# Substitutions in a nanobody against a DUF1499 domain-containing protein

The surface covered by this nanobody was a largely helical patch of a DUF1499 domain-containing protein from Acidimicrobiales, where leucine, isoleucine and aromatic side chains lay beside arginine and lysine.

Target sequence: MASGTVSTQRRISIAAPVDAAAAHVRAALTAQGGTPADDPTGISAKYGSQVLLRLIGGWFIPASKFPMKATASLVPTATGTDVVLDVSDAMGVGVKAGIKGKYERGVTELADALAARLAG

Starting nanobody: QVQLVESGGGSVQAGGSLRLSCAASGSISSFGILAWFRQAPGKGREGVAVIRRGTYYADAVKGRFTISQDNAKNTLYLQMNSLKPEDTAMYYCAADYPKDDYGRDKGLEELEYWGQGTQVTVSS

Here is the predicted structure of the unmutated complex.
């Protein structure tokens, strides 16, 4: 079965209290082109285009334009805050096998870019 | 009823060129989506090039392949230059109208009209 979620996770430690870490998370999501939003699991942002993927197709658009959702969960620690960053496809119904590898690259690249911003 | 028939496939040495043709039984100018796909043995079908208001190419073929259409001849073309062994595949043309009967935009995964395919084999 070729269905399934494409996702990856990073954990970044920030030497700051939760409120300051949350501000840093929002800035990182925005700098990468997302619009931060609150949801029950943390601070999230959507990336890419459902319309572009459907109408033009994954073979023809950059991997950065694939629909993705980044979610940052903030966990207070003794020395600051840990950010658990989850970047996943935003397809909702699974990813077709023919584009799964390109989708995985897109998710990995977004996760790496966000993690780098959070570490710096 | 729309029929699409590919031609122009064959065997060629790496670095060579081929031009594929796709003859349509109806008016090609009425389609808003015209595309070439390919499928190598044991692999999934993948998009190669598409015309849908703009022209788009897969990364692997950019700069080497050119999609075009001749409305007077009702024919879609794929000019393939600088061919590589990894271009070896069955090539299919596909077409559709951009909207269904209810005015909804068709996605590229929803194309209804396909040719039978033409084989392209590129040897080292």
């Amino acid at each position: 079965m070729a269905s399934g979620t494409v996702s990856t996770q990073r954990r970044i430690s920030i030497a700051a209290p939760v409120d300051a870490a949350a501000a840093h998370v929002r800035a990182a999501l925005t700098a990468q082109g997302g619009t931060p939003a609150d949801d029950p699991t943390g601070i999230s942002a959507k990336y890419g285009s459902q319309v572009l993927l459907r109408l033009i197709g994954g073979w023809f658009i950059p991997a950065s334009k694939f629909p993705m959702k980044a979610t940052a969960s903030l966990v207070p620690t003794a020395t600051g805050t840990d950010v658990v960053l989850d970047v996943s496809d935003a397809m909702g119904v699974g990813v077709k096998a023919g584009i799964k590898g390109k989708y995985e690259r897109g998710v990995t690249e977004l996760a790496d870019a966000l993690a780098a911003r959070l570490a710096g | 009823q729309v029929q699409l028939v590919e031609s122009g496939g064959g065997s060629v040495q790496a670095g060579g060129s081929l031009r594929l043709s796709c003859a349509a039984s109806g008016s090609i100018s009425s389609f808003g989506i015209l595309a070439w796909f390919r499928q190598a043995p044991g692999k999934g079908r993948e998009g190669v090039a598409v015309i849908r208001r703009g022209t788009y190419y897969a990364d692997a073929v950019k700069g080497r392949f050119t999609i075009s259409q001749d409305n007077a001849k009702n024919t879609l073309y794929l000019q393939m230059n600088s061919l590589k062994p990894e271009d070896t595949a069955m090539y299919y043309c596909a077409a559709d109208y951009p909207k269904d009967d209810y005015g909804r935009d068709k996605g590229l995964e929803e194309l209804e009209y396909w040719g039978q395919g033409t084989q392209v084999t590129v040897s080292s």

Residues are numbered sequentially along each chain, not by an antibody scheme. All structures and effects were computed, and none was confirmed by experiment. Each variant was made from, and compared with, the best design so far, called the template.

At the start, the binder's framework residues Phe37 and Glu46 lay against target Trp59, while its CDR2 loop covered Leu55, Ile56 and Phe60 and formed a salt bridge from Asp59 to target Lys102. Its CDR3 loop reached target Arg54 and Lys96.

## p.Arg52Pro/p.Asp105Met/p.Glu109Thr

With these three substitutions, the modelled interaction became much weaker. Binder Arg52 had hydrogen-bonded to the backbone of target Leu55, Asp105 had made a backbone hydrogen bond to Arg54, and Glu109 had paired with Lys96. Proline cannot donate arginine's hydrogen bond, but no reliable pose emerged to show which loss mattered.

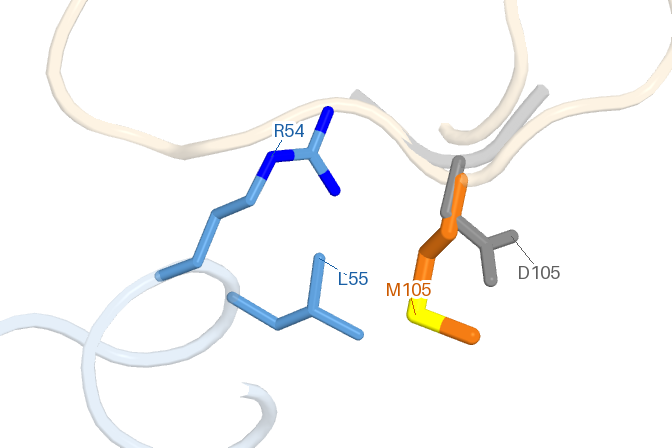
The binder's p.Asp105Met is shown near target Arg54 and Leu55, with the old side chain gray, the new one orange and target residues blue. Each close-up shows one of several predicted models, with close polar atoms joined by dashes; only those that persist from model to model count as bonds in the text.

## p.Ala58Ile/p.Glu109Asp

This pair also greatly weakened the modelled interaction. Binder Ala58 had only grazed target Trp59 and Phe60. Isoleucine added bulk there, while aspartate shortened the side chain that had reached target Lys96. Either could have hurt, and the complex was too uncertain to tell.

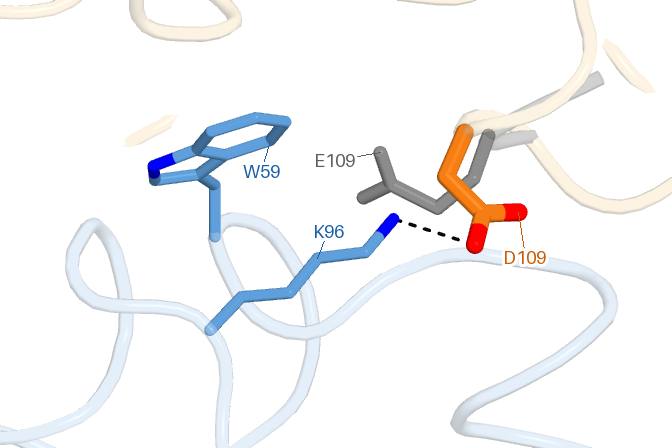
The binder's p.Glu109Asp appears with target Trp59 and Lys96.

## p.Val50Pro/p.Tyr57Lys/p.Asp105Gln

A far weaker modelled interaction followed these substitutions. Binder Val50 had rested on target Phe60, Tyr57 had been peripheral, and Asp105 had contacted Arg54 and Leu55. Proline may have distorted the strand leading into CDR2, although the nanobody could not be placed reliably.

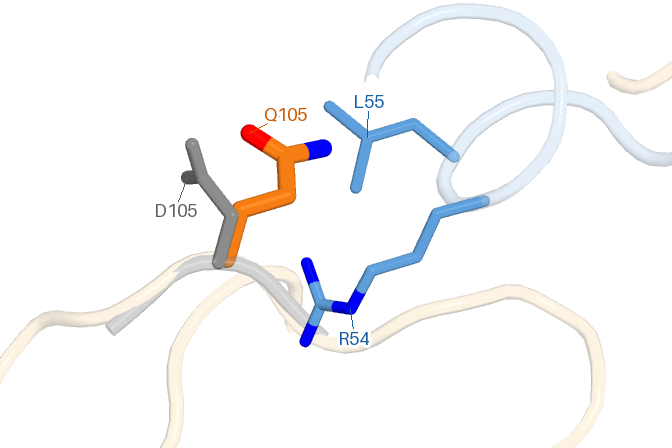
The binder's p.Asp105Gln is drawn beside target Arg54 and Leu55.

## p.Tyr57His/p.Glu109Gln

Here the modelled interaction was essentially unchanged, and the starting design remained the template. Binder His57 skimmed target Trp59 and Phe60 as tyrosine had. Neutral Gln109 gave up the salt bridge to target Lys96 and only brushed Arg54, suggesting that this charge pair was dispensable.

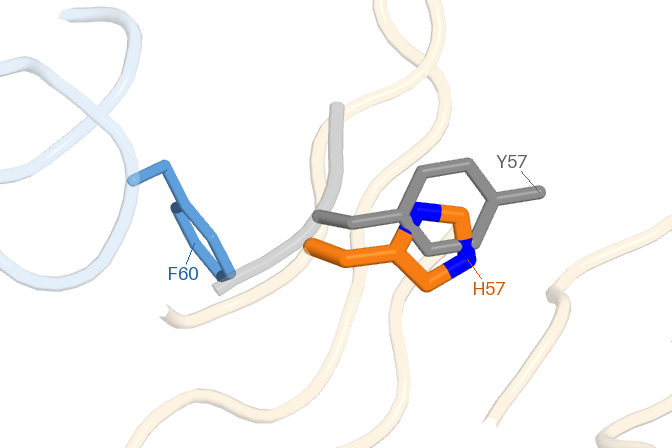
The binder's p.Tyr57His is shown with target Phe60.

## p.Val50Phe/p.Gly107Asp

The modelled interaction weakened sharply with this pair, and no dependable pose was found. A phenyl ring may have been too large where binder Val50 met target Phe60. Alternatively, CDR3 may have needed the flexibility of Gly107, which itself made little contact.

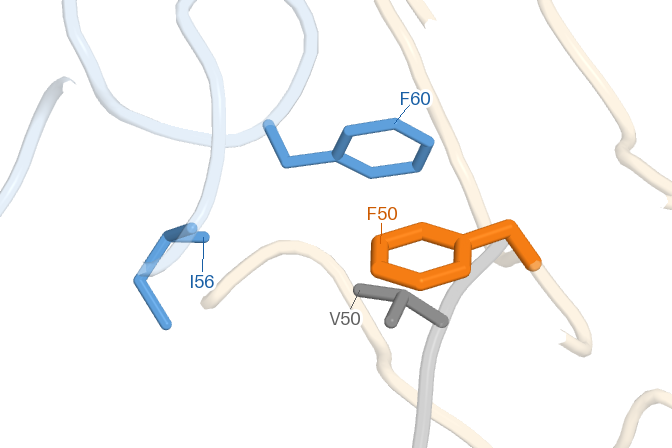
The binder's p.Val50Phe appears near target Ile56 and Phe60.

## p.Ala58Gly/p.Lys106Val/p.Glu109Ile

Together these substitutions strengthened the modelled interaction, and the variant became the template. The nanobody shifted on the target. Where binder Lys106 had made little contact, Val106 nestled against target Leu53, Met91 and Ile99 and formed a backbone hydrogen bond with the target's Gly58. Binder Ile109 traded the Lys96 salt bridge for contact with Ala97, while the binder's own Gly58 stayed peripheral.

Binder Gly103, Arg104 and Gly107 gained backbone hydrogen bonds to target Arg54, Val95 and Trp59, respectively. Binder Phe37 left Trp59, and Asp105 lost its contacts. The added nonpolar packing and backbone bonding plausibly outweighed those losses, but no substitution could be credited alone.

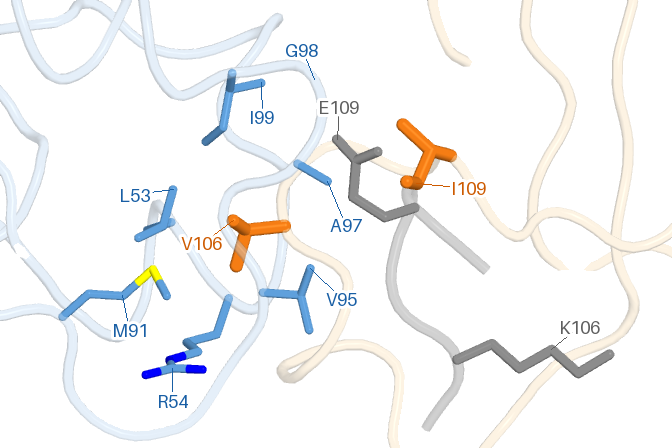
The binder's p.Lys106Val/p.Glu109Ile is shown with target residues including Leu53, Met91, Ala97 and Ile99.

## p.Gly58Ala/p.Ile109Asp

These substitutions left the modelled interaction much weaker. Binder position 58 remained marginal, but Asp109 lost isoleucine's contact with target Ala97 and merely grazed Arg54. The pose moved again: binder Phe37 returned to Trp59, while Gly103 and Arg104 lost their hydrogen bonds and Val106 left Met91. A carboxylate was probably a poor replacement at a nonpolar contact.

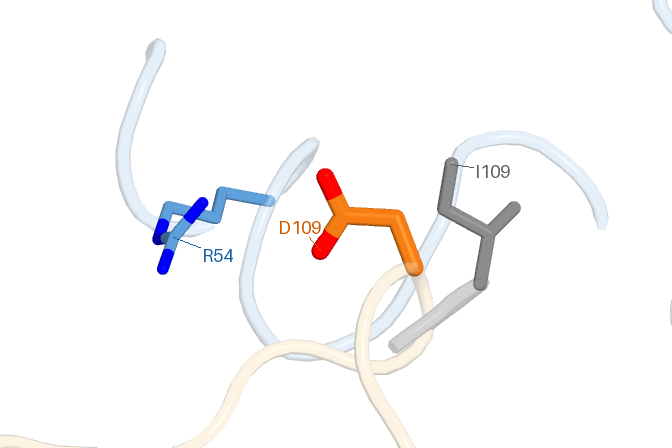
The binder's p.Ile109Asp is drawn with target Arg54.

## p.Arg52Phe/p.Val106Asn

This combination produced a much weaker modelled interaction and no trustworthy pose. Phenylalanine could not supply binder Arg52's hydrogen bond to target Leu55, and polar asparagine seemed ill suited to Val106's place among target Leu53, Met91 and Ile99.

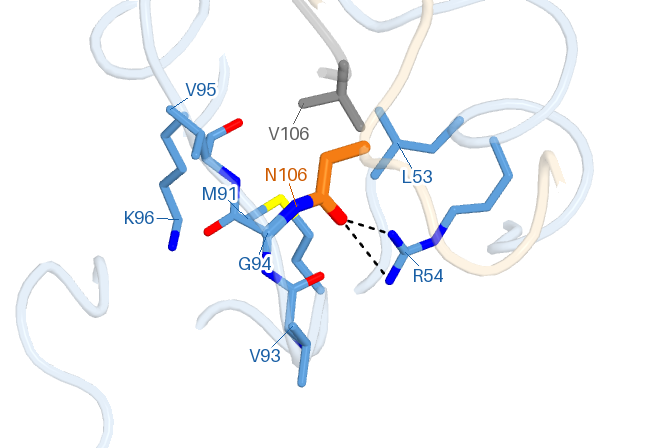
The binder's p.Val106Asn appears among target residues including Leu53, Arg54 and Met91.

## p.Gly103Asn/p.Gly107Ser

Replacing these two glycines weakened the modelled interaction. Binder Asn103 kept the backbone hydrogen bond to target Arg54 and added packing against it. Ser107 touched target Ile99 but lost glycine's bond to Trp59. The new contacts apparently did not make up for that bond or for reduced loop flexibility.

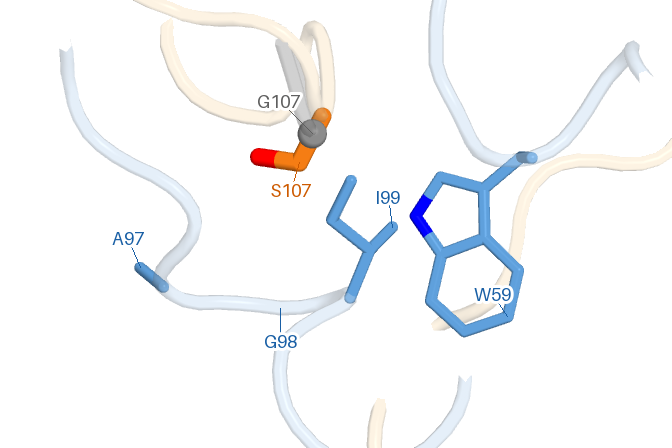
The binder's p.Gly107Ser is shown with target Trp59, Ala97, Gly98 and Ile99.

## p.Val106Lys/p.Leu108Ile

The modelled interaction grew stronger with this pair, which was carried into the template. Restoring binder Lys106 surrendered valine's contacts, and the pose shifted back toward the starting arrangement. Whereas Leu108 had lain on target Phe60, Ile108 packed against Ile56 and made a backbone-to-backbone hydrogen bond with Arg54.

Binder Phe37 regained target Trp59, Arg52 added contact with Ile56, and Asp105 recovered its bond to Arg54. The backbone bonds from Gly103, Arg104 and Gly107 disappeared. Branched isoleucine may have suited this arrangement, though its effect was not isolated.

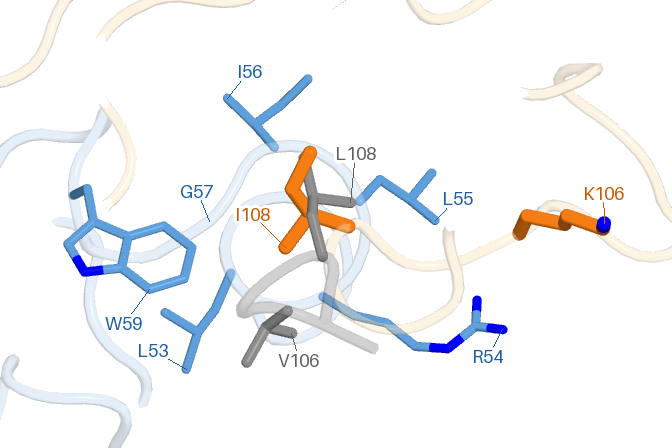
The binder's p.Val106Lys/p.Leu108Ile is drawn with target residues including Arg54, Leu55 and Ile56.

## p.Tyr57Ile/p.Gly58Arg/p.Gly107Ser

The modelled interaction was far weaker after these substitutions. Binder positions 57 and 58 still made only glancing contacts around target Phe60, and Ser107 actually gained packing and a hydrogen bond with Arg54. The contacts did not explain the decline.

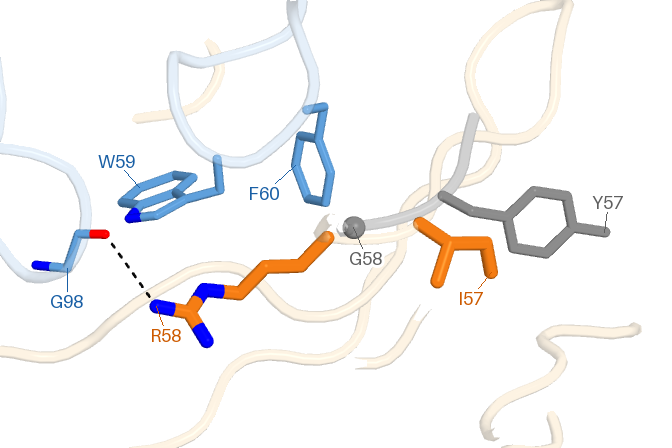
The binder's p.Tyr57Ile/p.Gly58Arg appears with target Trp59, Phe60 and Gly98.

## p.Asp105Ala/p.Lys106Gln/p.Gly107Ser

Changing these consecutive residues greatly weakened the modelled interaction and left the pose unresolved. Of the three, only binder Asp105 had made substantial contacts, with target Arg54 and Leu55. Alanine offered less packing surface, and losing Gly107 may have altered the loop's shape.

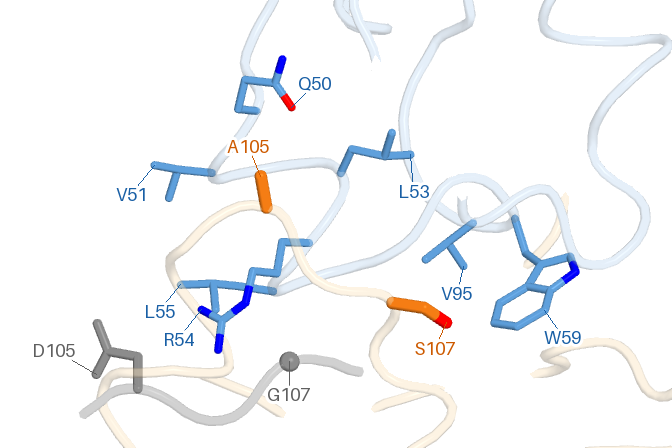
The binder's p.Asp105Ala/p.Gly107Ser is shown with target residues including Arg54, Leu55 and Trp59.

## p.Arg52Phe/p.Ile108Leu

With this pair the modelled interaction became much weaker, without a credible pose. Binder Arg52 had bonded to target Leu55 and, like Ile108, had packed against Ile56. Since earlier templates had accommodated Leu108, losing the arginine was the likelier cause.

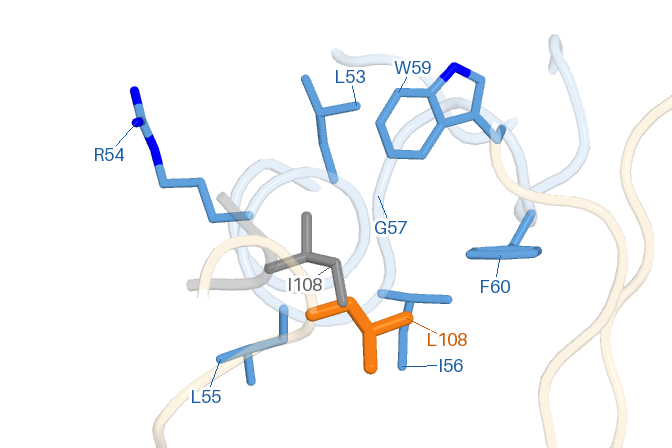
The binder's p.Ile108Leu is drawn with target residues including Arg54, Ile56 and Phe60.

## p.Val50Leu/p.Asp105Arg

These substitutions gave a stronger modelled interaction and a new template. Binder Leu50 kept valine's contact with target Phe60 and also reached Ile56, plausibly filling the nonpolar space better. Arg105 still lay against target Leu55, perhaps through its aliphatic stem, but lacked aspartate's backbone bond to Arg54. Their separate contributions remained unknown.

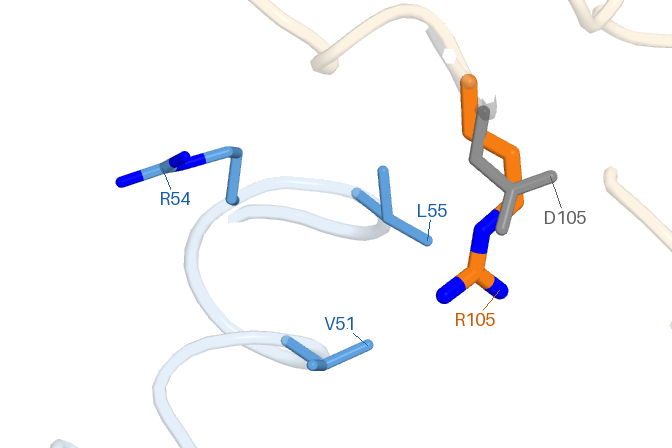
The binder's p.Asp105Arg appears with target Val51, Arg54 and Leu55.

## p.Arg52Val/p.Tyr57Trp/p.Ile109Leu

A large weakening of the modelled interaction accompanied this set, and no reliable pose was obtained. Binder Tyr57 and Ile109 had only skirted the target, whereas Arg52 had engaged Leu55 and Ile56. Valine lacked both its reach and its side-chain hydrogen-bond donors, making that substitution the main suspect.

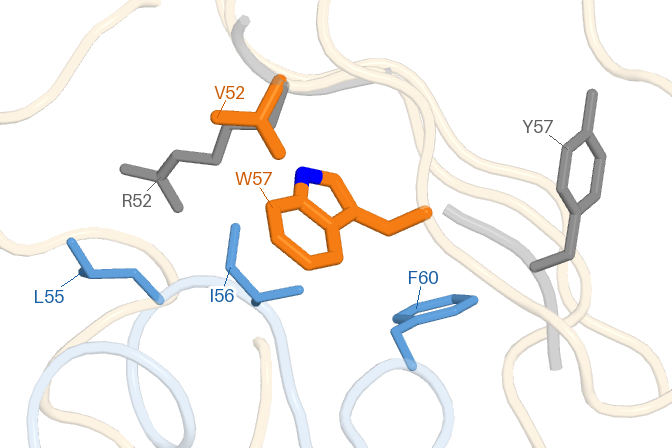
The binder's p.Arg52Val/p.Tyr57Trp is shown with target Leu55, Ile56 and Phe60.

## p.Arg105Asp/p.Ile108Asn

This pair made the modelled interaction far weaker. Binder Asp105 recovered its backbone bond to target Arg54 and stayed against Leu55. Asn108, however, lost isoleucine's own bond to Arg54 and its packing on Ile56, Gly57 and Trp59. Earlier templates had carried Asp105, so a polar amide at this hydrophobic contact probably did most of the damage.

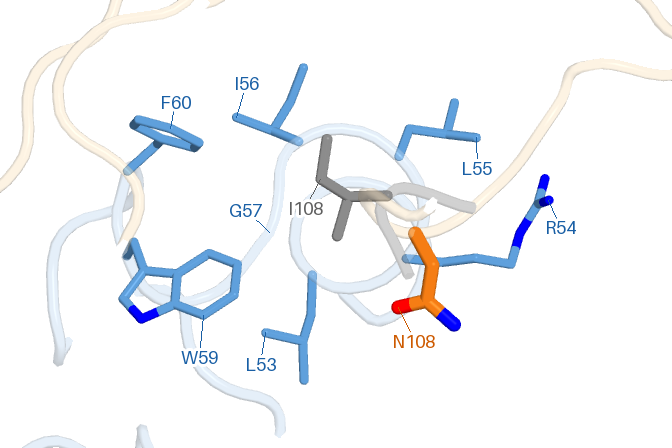
The binder's p.Ile108Asn is drawn with target residues including Arg54, Ile56, Gly57 and Trp59.

## The resulting design

The best design carried p.Val50Leu/p.Ala58Gly/p.Asp105Arg/p.Leu108Ile/p.Glu109Ile. Its interface was predicted with confidence, and its modelled interaction was much stronger than that of the starting nanobody.

Final nanobody: QVQLVESGGGSVQAGGSLRLSCAASGSISSFGILAWFRQAPGKGREGVALIRRGTYYGDAVKGRFTISQDNAKNTLYLQMNSLKPEDTAMYYCAADYPKDDYGRRKGIIELEYWGQGTQVTVSS

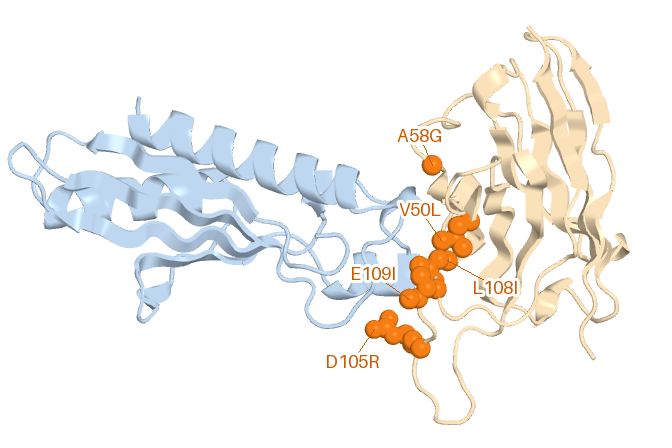
The whole final complex is shown with the target pale blue, the binder pale orange and side chains that differ from the start as orange spheres.

## What this target wants from a binder

The predictions favored nonpolar cover over target Leu55, Ile56, Trp59 and Phe60, secured by hydrogen bonds to the target's backbone. On the binder, that meant aromatic Phe37 against Trp59, Tyr56 and medium-sized Leu50 against Ile56 and Phe60, and aliphatic Ile108 against Ile56 and Trp59, with its backbone bonded to Arg54. Binder Arg52 supplied a long hydrogen-bond donor at Leu55, and every variant replacing it lost a reliable pose. Arg105 added packing on Leu55. Binder Asp59 kept its salt bridge to target Lys102, though neither it, Phe37 nor Tyr56 was varied, whereas the bridge to Lys96 appeared expendable.

The predictions argued against replacing binder Arg52 or Gly107, and against proline or phenylalanine at 50, bulky residues at 58, asparagine at 108 and aspartate at 109. Because substitutions always came in combination, each of these preferences remained an inference.